The starting design is a helical minibinder of 66 residues, modelled against an ASCH domain-containing protein.

Target sequence: MKALSIRQPWAWLITHGHKDIENRSWNTHQRGPVLIHASAQLASKADMEKAREILRAKYGDSLMLPERKYLSYGAIVGVATITGCVEESESPWFFGPKGFTLADAKTLKPVSIRGRLSFFETGLRPHAVFSLLVPNEHTDDTETKAACLQGERA

Starting binder sequence: SRAEIIAEQFEAFVRAVENGMDVWDAFDNMMRRAEREAKRQGHSEREVQEIHEELHARANAKFGGR

The binder lays its second and third helices across a surface made mostly of target loops. Around the start of helix 2, binder D22 and D25 form salt bridges with target R7, while binder V23, W24 and F27 gather around target L117. Further along, binder D28 hydrogen-bonds to target S25 and W26, and binder M31 and H52 rest against that same tryptophan. Helix 3 runs from target H29 back to L117, and the tail ends beside target R114. All structures and binding effects described here come from computation, with nothing measured.

The first design makes the changes V23D/E35I/Q49S to this starting baseline. Binder V23 sits against target L117, binder E35 pairs with target K98 and the backbone of N27, and binder Q49 leans on target H29. Predicted affinity is lower, and the changes are dropped. The model cannot place the variant reliably, though putting a charge beside a leucine and removing a salt bridge are both plausible costs.

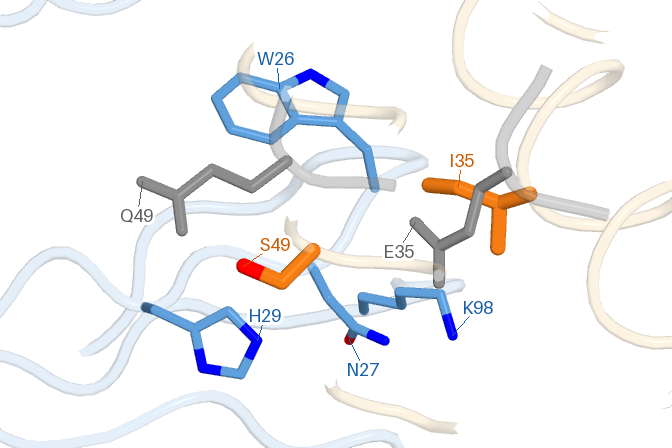
E35I and Q49S, with old side chains in gray, new ones in orange, and target W26, N27, H29 and K98 in blue. In every panel, a dashed line is a polar contact in that particular model; the text counts only contacts that most of the models share.

Next comes D28S/E45Y/G65K. All three original residues make hydrogen bonds: D28 to target S25 and W26, E45 to target H29, and G65, through its backbone, to target R114. The combination is predicted to be harmful, so the baseline stays. No dependable binding arrangement emerges. Serine may be too short to replace the aspartate's bonds, but the other changes could also be responsible.

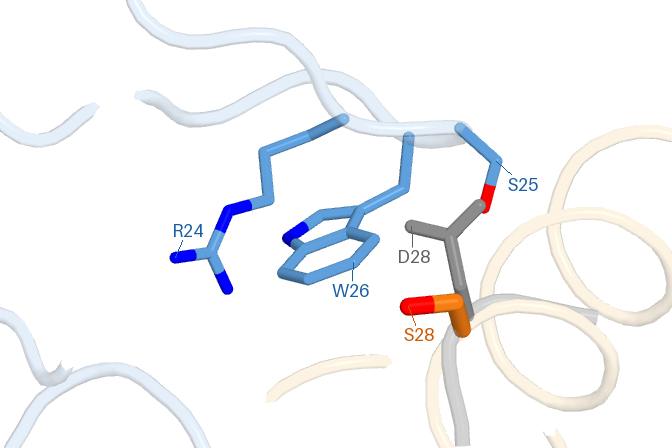
D28S beside target R24, S25 and W26.

H56F replaces a helix 3 histidine that hydrogen-bonds to the target backbone at L117 and F119. Predicted affinity is about the same, and the change is not kept. The phenylalanine lies against target S118, while binder F27 loses that contact and binder D28 and E35 lose some hydrogen bonding. Either the new packing offsets these losses, or the histidine's bonds are worth little.

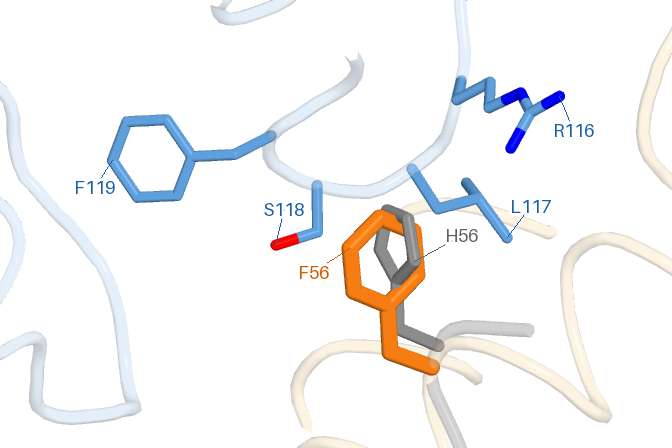
H56F with target R116, L117, S118 and F119.

W24E/G65A alters helix 2 and the tail. Binder W24 covers target S5, R7, S39 and L117, and the backbone of binder G65 bonds to target R114. Predicted affinity is higher, and this design becomes the baseline. E24 forms a salt bridge with target R7 and a hydrogen bond with target S39, suggesting that this polar spot suits a carboxylate better than a large ring. A65 only grazes the target, but its neighbour R66 gains a backbone hydrogen bond with target G115, so the tail may contribute too.

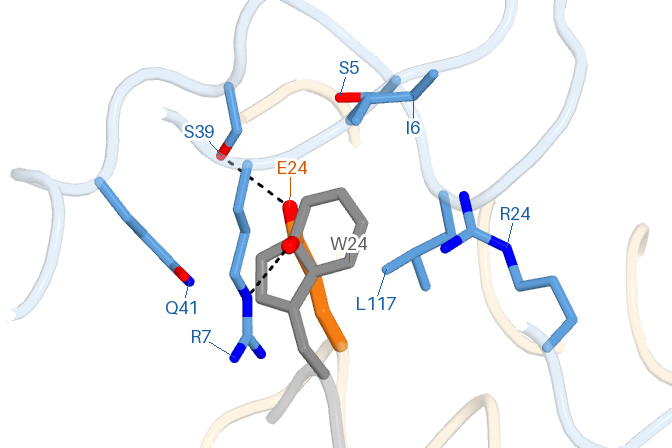
W24E among target S5, R7, S39 and L117.

In M31A/A59Q, the helix 2 methionine rests on target W26, and the helix 3 alanine just brushes target L117. The pair is predicted to be very harmful and is discarded. With no trustworthy model of the complex, the cause is uncertain. Alanine would leave the tryptophan less covered, and glutamine may crowd the space near the leucine.

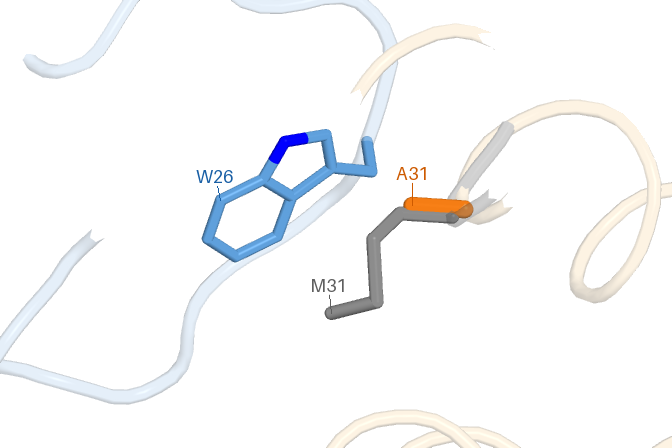
M31A near target W26, with the variant laid onto the earlier design's pose.

F13K/V23A/A59V changes three binder residues around target L117. V23 contacts it directly, while F13 in helix 1 and A59 lie at the edge of its reach. Predicted affinity is much lower, and the baseline holds. The variant has no convincing placement. A likely explanation is a disturbed hydrophobic cluster around the leucine, and the lysine might also unsettle the binder's own fold.

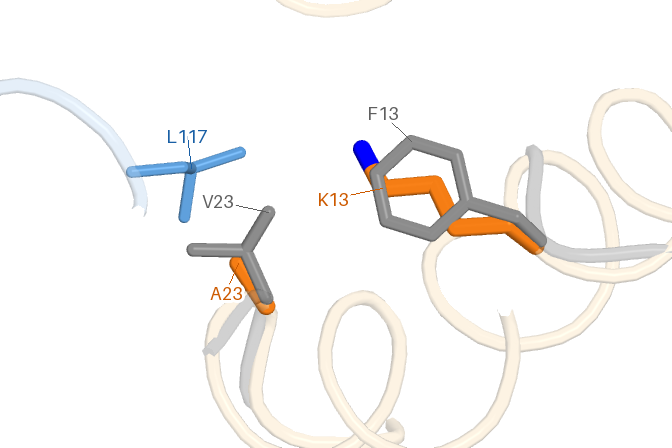
V23A and F13K near target L117, with the variant superimposed on the earlier design's pose.

The next design is D28E/R32Y/Q49D. Binder D28 hydrogen-bonds to target S25 and W26, binder R32 lies against target S25, and binder Q49 meets target H29. Together the changes are predicted to be helpful, and all are carried forward. E28 keeps the aspartate's hydrogen bonds and adds a salt bridge to target R24, probably thanks to its extra methylene. Y32 settles on target P97, a common pairing of aromatic ring and proline, and D49 hydrogen-bonds to target H29. These gains appear to outweigh contacts lost at binder F27, E35 and H56, although no single change can take the credit.

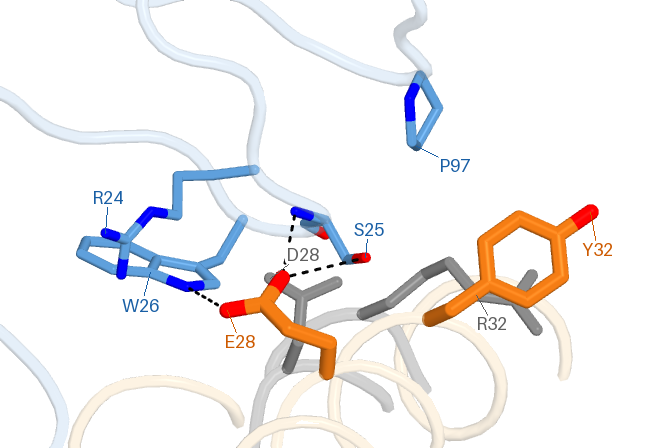
D28E and R32Y with target R24, S25, W26 and P97.

D22F/G64E/R66Q is confined to the binder's loops. D22 pairs with target R7, G64 skims target G115 and R116, and R66 shares a backbone hydrogen bond with target G115. The set is predicted to be harmless, but brings no gain and is left behind. F22 finds target Q41, E64 makes no lasting contact, and Q66 only brushes the target. The lost interactions may be minor ones, or the new packing may make up for them.

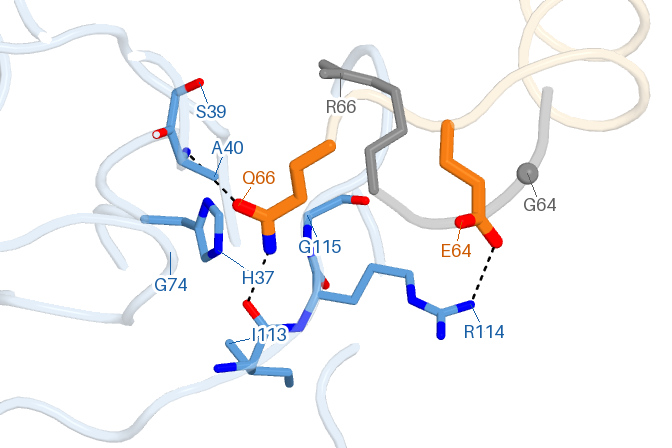
R66Q and G64E with target residues including I113, R114 and G115.

E28T changes only the helix 2 glutamate that engages target R24, S25 and W26. Here predicted affinity is far lower, so E28 stays. The model finds no reliable fit for the variant. Threonine is short, uncharged and less suited to helices, so it probably cannot sustain the glutamate's polar network. As a single change, it points directly to the importance of binder position 28.

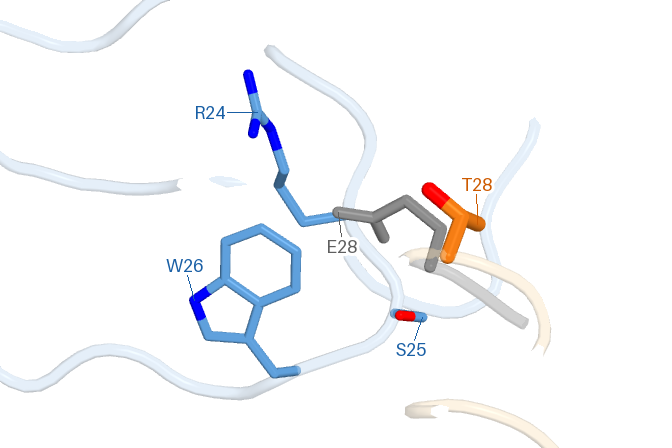
E28T facing target R24, S25 and W26.

E24I/E35Q replaces two acids on helix 2. E24 bonds to target R7 and S39, while E35 forms a salt bridge with target K98 but also sits near the like charge of target E87. This pair is predicted to be strongly harmful and is not adopted. The complex cannot be modelled with confidence. Neither new side chain can form a salt bridge, which suggests that at least one of these charge pairs matters.

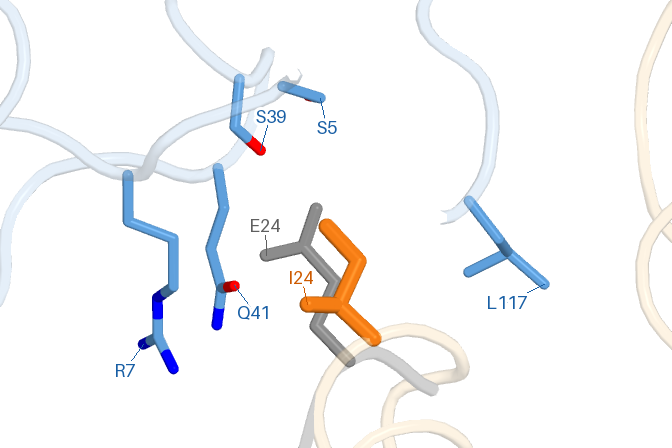
E24I among target S5, R7, S39, Q41 and L117.

E28P puts proline in place of the glutamate that pairs with target R24 and bonds to target S25 and W26. Predicted affinity is much lower, leaving the baseline as it is. No credible bound structure results. Proline removes the carboxylate and lacks the backbone NH that a helix uses, so it may damage both the contacts and helix 2 itself.

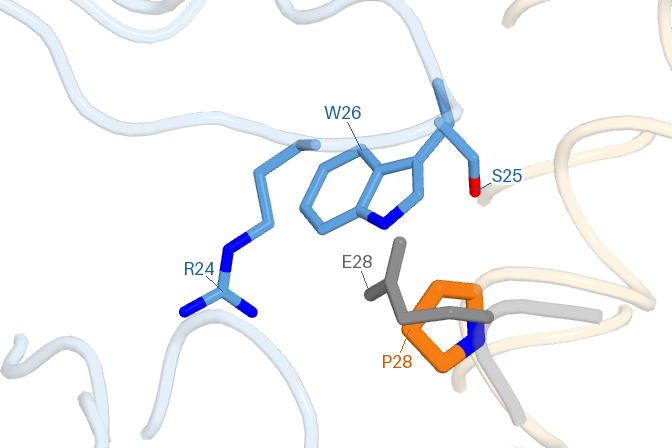
E28P next to target R24, S25 and W26.

E28Y/A59V combines an aromatic ring at that same site, opposite target R24, S25 and W26, with a larger residue where binder A59 grazes target L117. The changes are predicted to be very harmful, and neither is kept. Again the binder's placement is uncertain. Valine may share the blame, but tyrosine fits a pattern: predicted affinity falls in every design that lacks an acid at position 28.

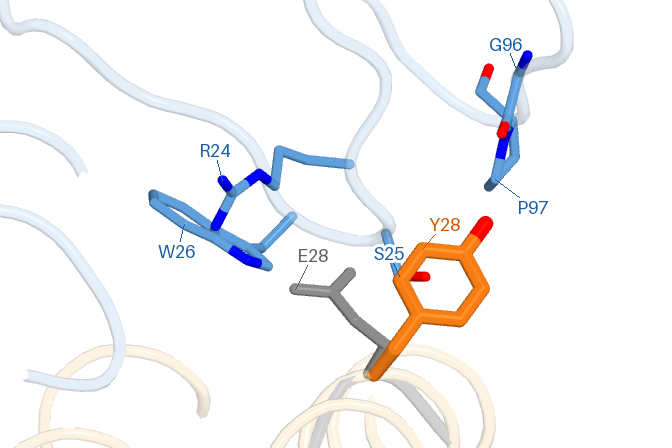
E28Y with target R24, S25, W26 and P97, the variant laid onto the earlier design's pose.

D22Y acts on the binder loop before helix 2, where the aspartate forms a salt bridge with target R7. Predicted affinity is essentially unchanged, and D22 remains. The tyrosine leans on target Q41, as phenylalanine does at this position, and binder E24 also loses its salt bridge to target R7. The new packing may compensate, which cautions against treating every modelled salt bridge as essential.

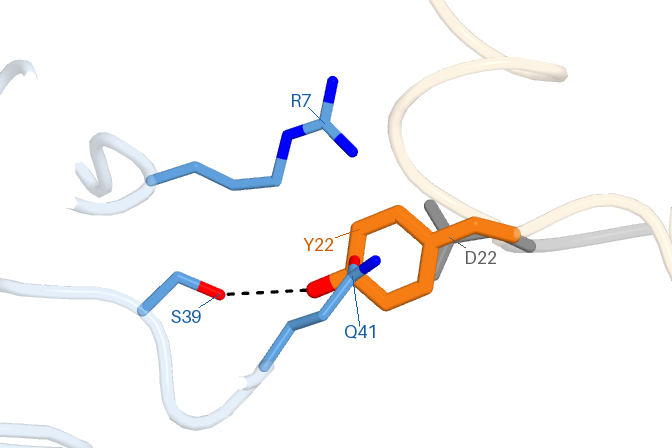
D22Y near target R7, S39 and Q41.

H56A shortens the helix 3 histidine, which in the current baseline rests against target S118. The change is predicted to be helpful and joins the baseline. Alanine itself hardly reaches that serine, but binder F27 shifts its contact from target W26 to S118, and binder Y32 gains contact with target S25. Since the bulky phenylalanine makes no difference at this position in the starting design, the benefit may come from freeing space for neighbours to settle.

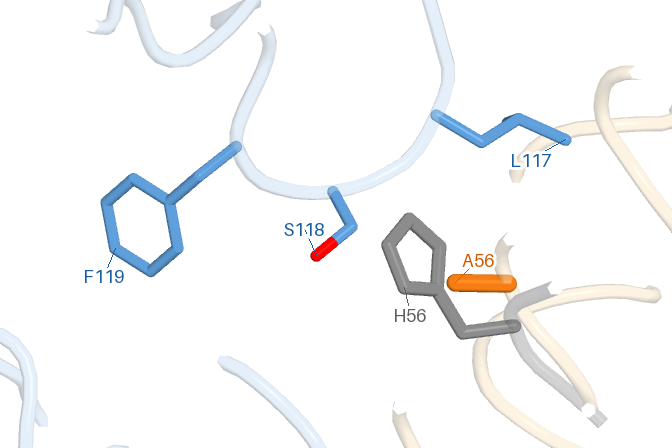
H56A beside target L117, S118 and F119.

E24S/M31F/R66N involves three separate patches. Binder E24 bonds to target R7 and S39, binder M31 lies on target W26, and binder R66 pairs backbone to backbone with target G115. This design has lower predicted affinity and is set aside. F31 still meets the tryptophan, but S24 and N66 make only glancing contacts. The missing polar interactions are a likely cause, although a poorer fit of the rigid phenylalanine cannot be excluded.

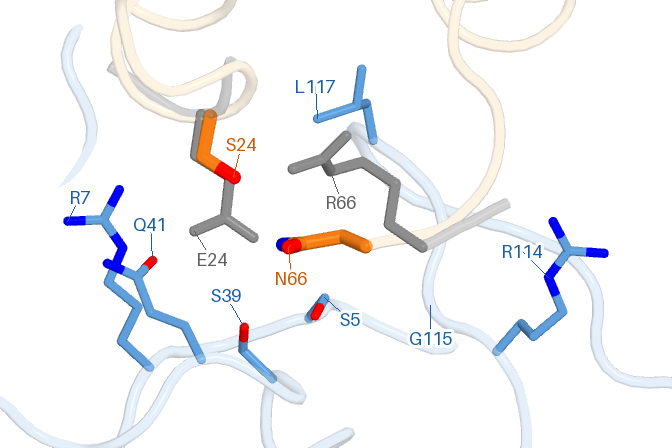
E24S and R66N with target R7, S39, R114 and G115.

In Y32F/N60L, the helix 2 tyrosine starts against target S25 and P97, and the helix 3 asparagine touches target L117 and hydrogen-bonds to its backbone. The pair is predicted to be harmful, so both original residues stay. F32 retains only faint contact, while L60 lies against target R116 and L117 without the hydrogen bond. Other contacts rearrange, including the loss of the bond from binder E24 to target S39. The tyrosine hydroxyl, the asparagine amide or both seem to help seat the binder.

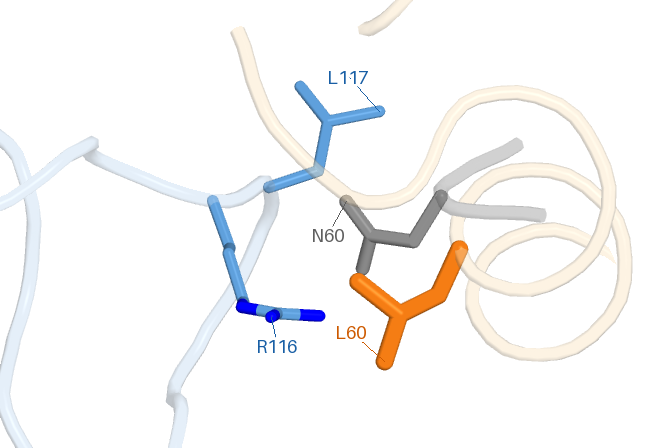
N60L alongside target R116 and L117.

D25Q/M31L changes two helix 2 residues, the first paired with target R7 and the second resting on target W26. Predicted affinity stays about level, and the baseline is retained. Q25 has no consistent partner, L31 keeps the contact with the tryptophan, and binder E45 gains a hydrogen bond to target H29. Leucine appears to be an adequate stand-in for methionine, and D25 may be dispensable because binder D22 and E24 also face the arginine.

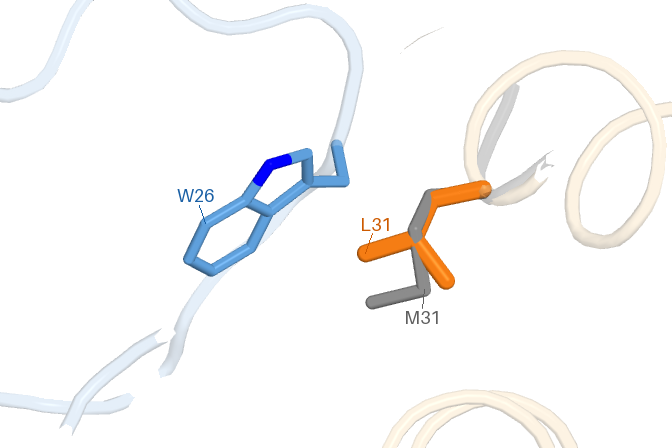
M31L against target W26.

H52F/A57R lies in helix 3, where H52 contacts target W26 and A57 has no regular partner on the target. Predicted affinity is higher, and both changes enter the baseline. F52 rests on the same tryptophan and R57 still makes no steady contact, so the contacts alone do not explain the gain. A more hydrophobic ring may suit the indole better, or the arginine may act indirectly.

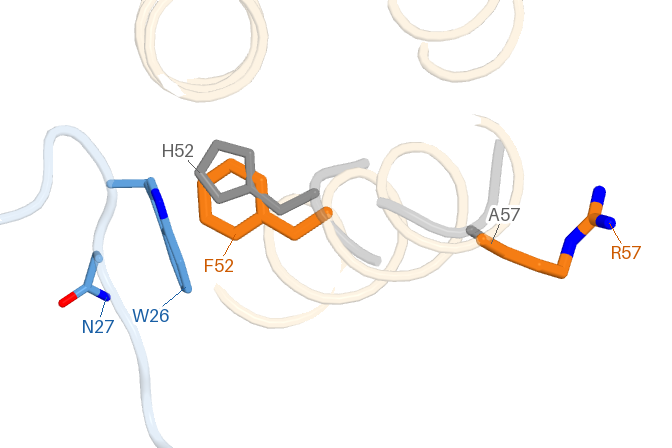
H52F and A57R with target W26 and N27.

R66Q changes the binder's terminal residue, whose backbone hydrogen-bonds to that of target G115. It is predicted to be harmless, with no advantage, and R66 is kept. Glutamine makes the same bond, consistent with an interaction that does not use the side chain.

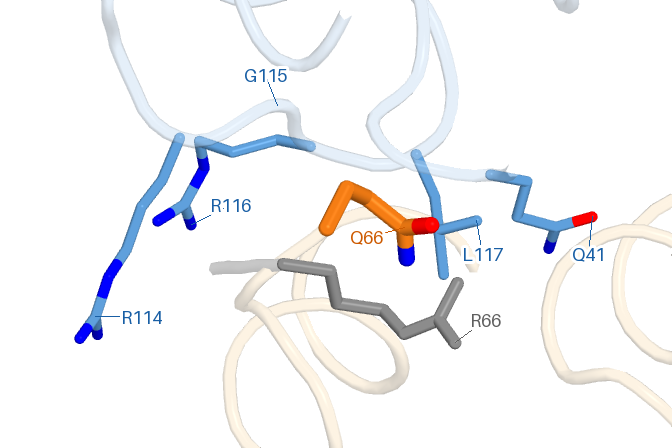
R66Q near target Q41, R114, G115 and R116.

The best design overall carries W24E/D28E/R32Y/Q49D/H52F/H56A/A57R/G65A. Its predicted affinity is far higher than that of the starting design, and its interface is modelled with confidence.

Final binder sequence: SRAEIIAEQFEAFVRAVENGMDVEDAFENMMYRAEREAKRQGHSEREVDEIFEELARRANAKFGAR

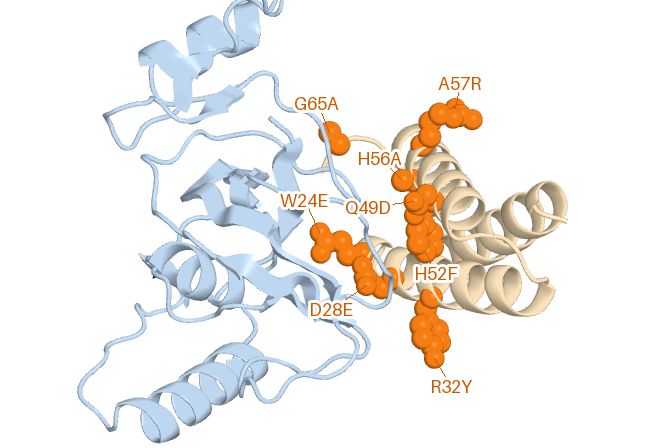
The whole final complex, with the target in pale blue, the binder in pale orange and the side chains that differ from the start as orange spheres.

The predictions favor a binder whose second helix presents acids to the target's basic residues. The clearest case is binder position 28, where glutamate reaches target R24 while bonding to target S25 and W26. Glutamate is also favored at binder position 24, facing target R7 and S39, and at position 35, facing target K98, although that evidence comes from combined changes. The acids at binder positions 22 and 25 are more easily replaced.

Around these charges, the favored designs cover two hydrophobic target residues. Target W26 takes methionine or leucine at binder position 31 and a ring at 52, phenylalanine in the best design. Target L117 takes binder V23 and F27, with binder N60 bonding to its backbone and a small alanine nearby at 56. Binder Y32 against target P97, and binder E45 and D49 beside target H29, complete the surface, while the tail contributes a backbone bond to target G115.

The predictions argue most directly against replacing the acid at binder position 28. With less certainty about individual causes, they also disfavor isoleucine or serine at 24, removing the charge at 35, shrinking the hydrophobic residues at 23 and 31, placing charges at 13 or 23, enlarging A59, and stripping the polar groups from Y32 and N60.